Scientist: A leucine near the C-terminus of the toxin CcdB stands out at this site, since our 86-residue minibinder meets both its side chain and its backbone.

The target, from Gammaproteobacteria, is: MKQFDLYVNTDSDSHATYPFFVDVQSNLLDGLNSRVVIPIASAQDAKAFPKNLCPLVEIGGWKYALLTHQITTVSVSFLTQKEGSLLLNRTDIISALDFLLTGI

The starting binder is: SAEERRKRENAEELTEGLVNLGLAILLQTQPKDPKKATDEIIDFYAEVGRKHVLEEDFEAIKKEAKERLAAIYEVAKKNVAAVEGN

Colleague: That is target Leu100. The binder's first and third helices meet it and neighbouring Leu101, while the first and second cover a target loop bearing Leu28, Leu29 and Leu32. All structures and outcomes here are computed, not measured.

Scientist: Does the binder attach better after the substitution Leu23Tyr?

Colleague: No, it is predicted to attach about as before, so the start remains the incumbent. In the first helix, Leu23 rests against target Leu100. Tyrosine also reaches target Ile71 and Leu101, but the wider contact brings no evident benefit.

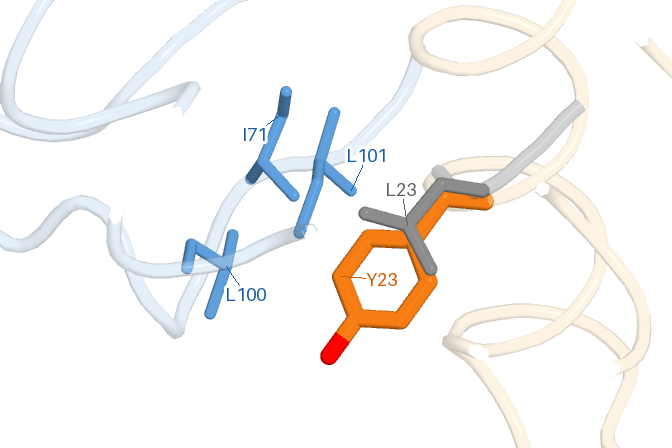
Leu23Tyr is shown with the old side chain gray, the new one orange, and target Ile71, Leu100 and Leu101 blue. Here and below, any dashes link polar atoms that lie close in one sampled model; some don't hold up in repeat predictions, and the text doesn't count them.

Scientist: Could Leu21Pro give a tighter hold?

Colleague: No, the predicted hold is far looser. Leu21 lies against target Val36, and with proline the binder has no reliable placement. Proline lacks a backbone amide hydrogen, so it probably disrupts the first helix as well as removing the leucine's contact.

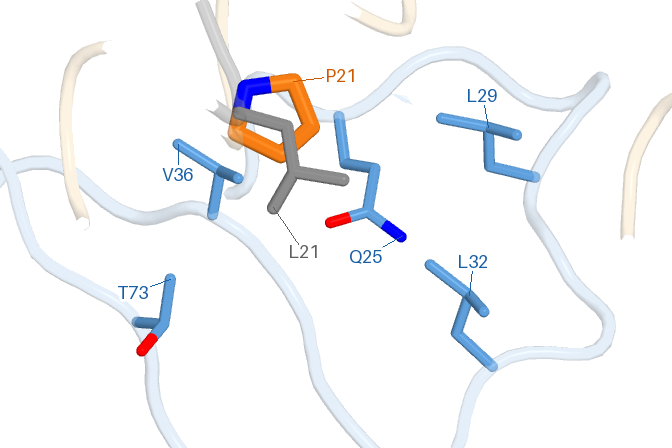
Leu21Pro is shown with target Gln25, Leu29, Leu32, Val36 and Thr73.

Scientist: Would you estimate that Asn10Phe improves, impairs or maintains binding?

Colleague: It likely impairs binding severely. Asn10, in the first helix, touches target Leu28, whereas the variant's position is uncertain. Phenylalanine might seem a good partner for leucine, and the contacts don't explain the loss.

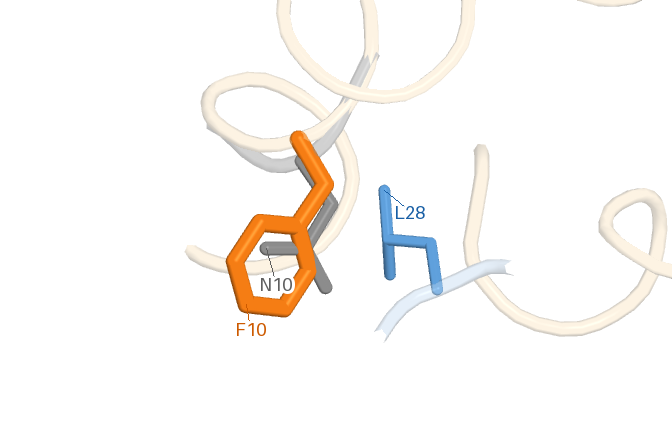
Asn10Phe appears beside target Leu28.

Scientist: What is your verdict on Ala76Glu: a help, a hindrance or neither?

Colleague: A large hindrance to predicted binding. Ala76, in the third helix, only grazes target Leu100, and glutamate leaves no convincing bound arrangement. A charge may be costly so close to the target's leucines.

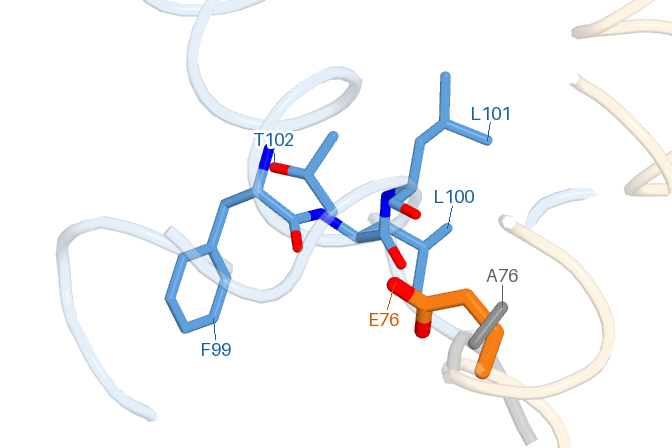
Ala76Glu is laid onto the earlier design's pose, with target Phe99, Leu100, Leu101 and Thr102.

Scientist: Would Asn79Ile leave binding unaffected?

Colleague: No, predicted binding rises sharply, and this becomes the incumbent. Asn79, in the third helix, hydrogen-bonds to the backbone of target Leu100. Isoleucine gives up that bond and nestles against the same residue. Burying nonpolar surface is probably worth more here than a bond that asparagine must shed water to make.

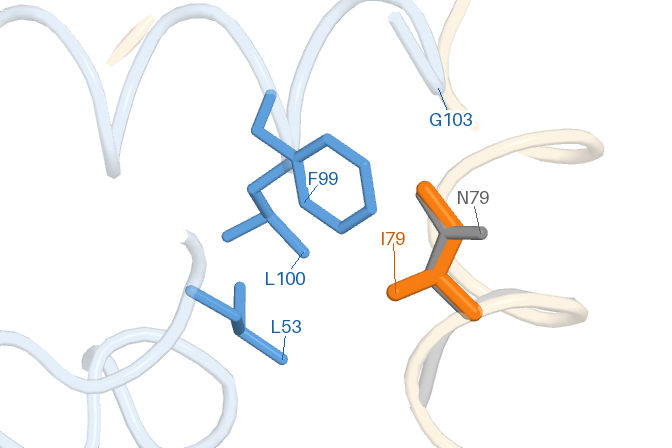
Asn79Ile is shown among target Leu53, Phe99, Leu100 and Gly103.

Scientist: Does Leu14Gly improve complementarity at the interface?

Colleague: No, computed binding worsens greatly. From the first helix, Leu14 covers target Leu28 and Leu29, and without it the binder cannot be placed dependably. Glycine removes the side chain and favors helices poorly, and either effect could matter.

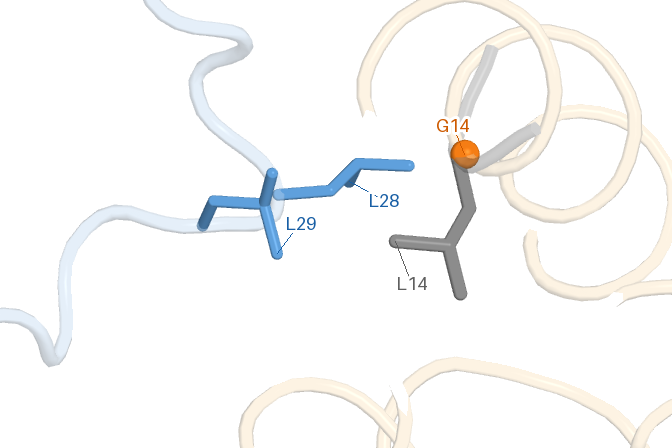
Leu14Gly is overlaid on the earlier design's pose, with target Leu28 and Leu29.

Scientist: After Asn20Tyr, does the binder attach better?

Colleague: No, modelled attachment is about the same, and the incumbent stays. Asn20, in the first helix, brushes target Val36, Ile71, Leu97 and Leu101. Tyrosine makes fuller contact with those leucines, apparently without a net gain.

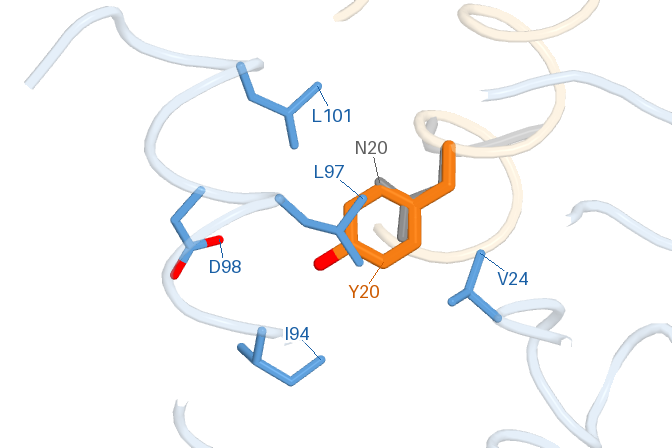
Asn20Tyr appears with target Val24, Ile94, Leu97, Asp98 and Leu101.

Scientist: Could Val75Asn tighten the hold?

Colleague: Yes, the predicted hold is tighter, so it joins Asn79Ile in the incumbent. Valine and asparagine alike only skim target Thr102 and Gly103 from the third helix, so the contacts don't account for the gain. A polar side chain may simply suit this edge better.

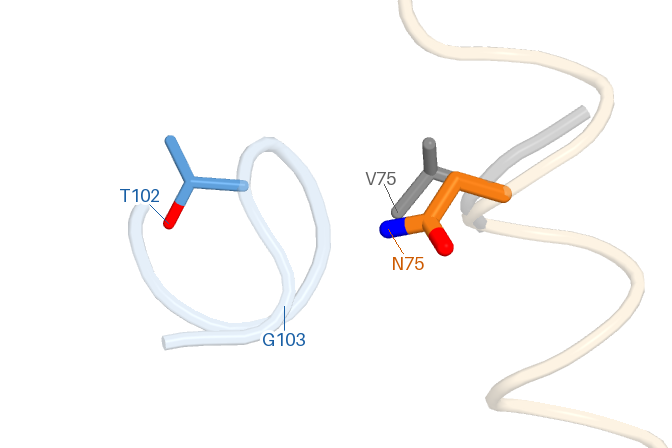
Val75Asn is shown near target Thr102 and Gly103.

Scientist: On this incumbent, do you expect Ala76Glu to improve, impair or maintain binding?

Colleague: It is expected to impair binding badly again. Ala76 now sits against target Leu100, and the glutamate variant still has no trustworthy placement. That fits the idea that this nonpolar spot tolerates a carboxylate poorly.

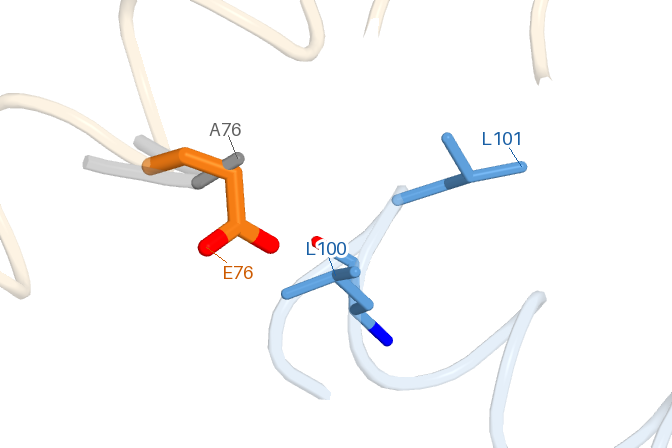
Ala76Glu is superimposed on the earlier design's pose, with target Leu100 and Leu101.

Scientist: Is Ala76Tyr a help, a hindrance or neither?

Colleague: Neither, really, in the predictions, so alanine stays. Tyrosine keeps the contact with target Leu100 and hydrogen-bonds to the backbone of target His69. Elsewhere, binder Leu23 gains target Ile71, binder Ile72 gains target Leu100, and binder Gln28 bonds to the backbone of target Thr73, while binder Val83 loses target His69. Since a large ring is tolerated, glutamate's problem is probably charge more than size.

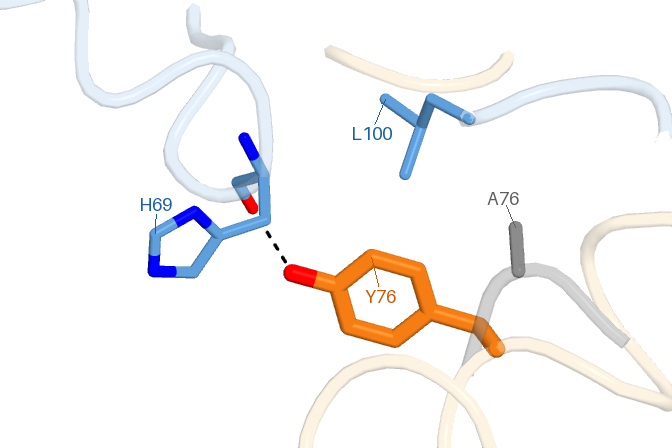
Ala76Tyr appears with target His69 and Leu100.

Scientist: Is it true that Tyr45Met would leave binding unaffected?

Colleague: No, predicted binding drops steeply. Tyr45, in the second helix, leans on target Leu32, and with methionine the complex is poorly defined. Methionine is hydrophobic too, which suggests that the ring's shape or rigidity matters, either to this contact or to the binder's fold.

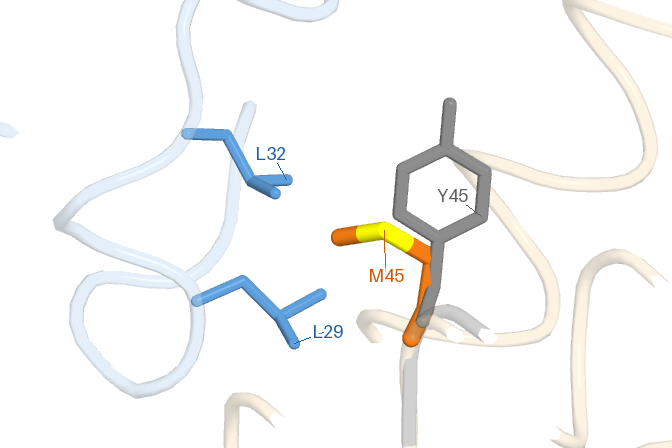
Tyr45Met is laid onto the earlier design's pose, with target Leu29 and Leu32.

Scientist: Does Glu13Asp improve the fit to the target?

Colleague: No, computed binding is essentially unchanged, and glutamate stays. Glu13, in the first helix, hydrogen-bonds to target Ser26 and lies along target Leu28. The shorter aspartate hardly reaches either, so those contacts seem to contribute little.

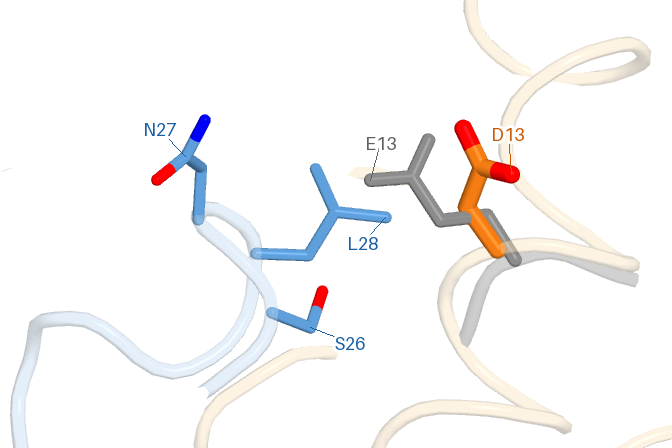
Glu13Asp is shown beside target Ser26, Asn27 and Leu28.

Scientist: Does the binder attach better with Ala76Pro?

Colleague: No, it is predicted to attach less well. Alanine's contact with target Leu100 disappears, proline makes no lasting contact of its own, and binder Val83 loses target Leu53. Proline may distort the third helix, which would explain an effect two turns away.

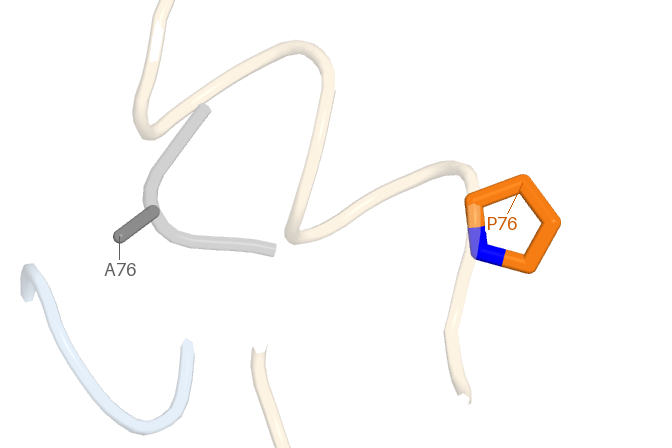
Ala76Pro is shown with the old binder laid onto the new pose and no target residue near enough to draw.

Scientist: Could His52Asn give a tighter hold?

Colleague: No, the modelled hold stays similar, and histidine is kept. Either residue touches target Leu28 from the second helix, and asparagine adds a hydrogen bond to its backbone. That bond may merely replace one with water.

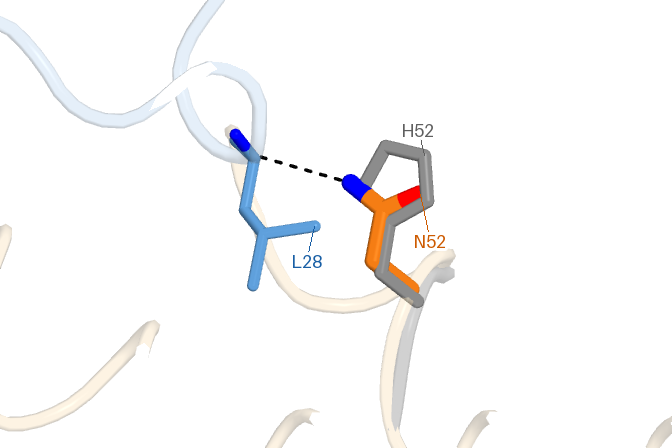
His52Asn appears next to target Leu28.

Scientist: What is your estimate for Glu84Asp: does it improve, impair or maintain binding?

Colleague: It likely impairs binding. In the incumbent, Glu84 reaches target His69 from the end of the third helix, while aspartate scarcely touches it. The charge is the same, so the shorter reach is a plausible cause.

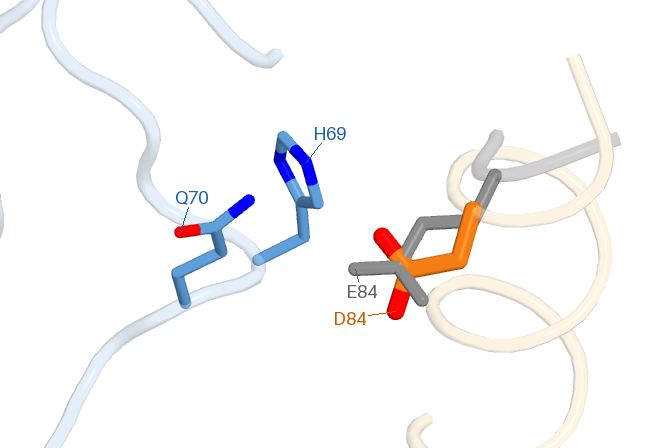
Glu84Asp is shown with target His69 and Gln70.

Scientist: And your verdict on the trial of Ile72Gly: help, hindrance or neither?

Colleague: A large help to predicted binding, and it enters the incumbent. Ile72, in the third helix, presses on target Leu101, whereas glycine only grazes target Leu100 and Leu101. Binder Leu23 now meets target Ile71, and binder Asn75 settles against target Leu101 and Thr102, although binder Val80 loses target His69. Removing bulk may let the surrounding residues seat more closely.

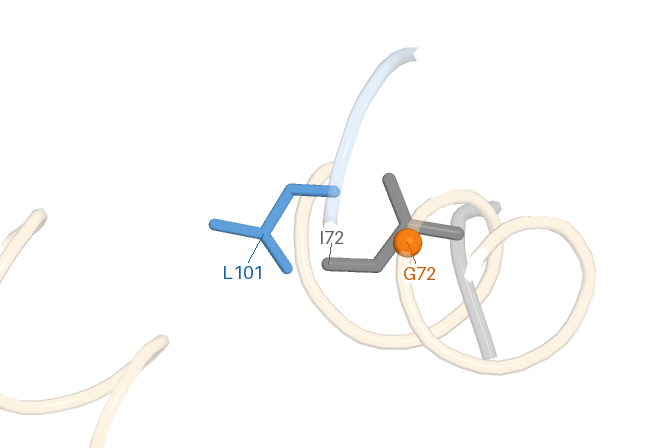
Ile72Gly appears beside target Leu101.

Scientist: Which design ranks best overall?

Colleague: The one carrying Ile72Gly, Val75Asn and Asn79Ile. It is predicted to bind far better than the start, and its interface is modelled with confidence.

Its sequence is: SAEERRKRENAEELTEGLVNLGLAILLQTQPKDPKKATDEIIDFYAEVGRKHVLEEDFEAIKKEAKERLAAGYENAKKIVAAVEGN

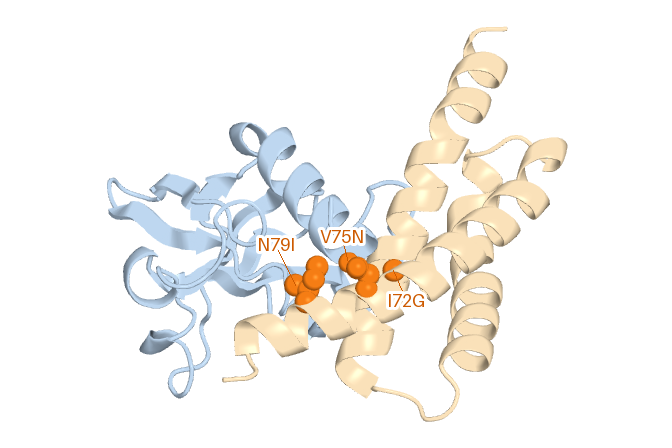
The whole final complex shows the target in pale blue and the binder in pale orange, with side chains that differ from the start as orange spheres.

Scientist: So what does this target want from a binder?

Colleague: The predictions favor nonpolar cover over both leucine-rich patches. At the target loop, that means keeping binder Leu14 against target Leu28 and Leu29, and aromatic binder Tyr45 against target Leu32, with binder Leu21 on nearby target Val36.

Around target Leu100, they favor isoleucine at binder position 79, which in the final design also reaches target Leu53 and Phe99. They favor glycine at binder position 72 alongside asparagine at 75, which ends up hydrogen-bonded to the backbone of target Leu100. Alanine suffices at binder position 76, and glutamate's length is preferred at 84, facing target His69.

They disfavor proline at binder positions 21 and 76, negative charge at 76, phenylalanine at 10, glycine at 14 and methionine at 45. Extra contact alone is a poor guide, since tyrosine at binder position 20, 23 or 76, or a new hydrogen bond from 52, leaves predicted binding about where it is.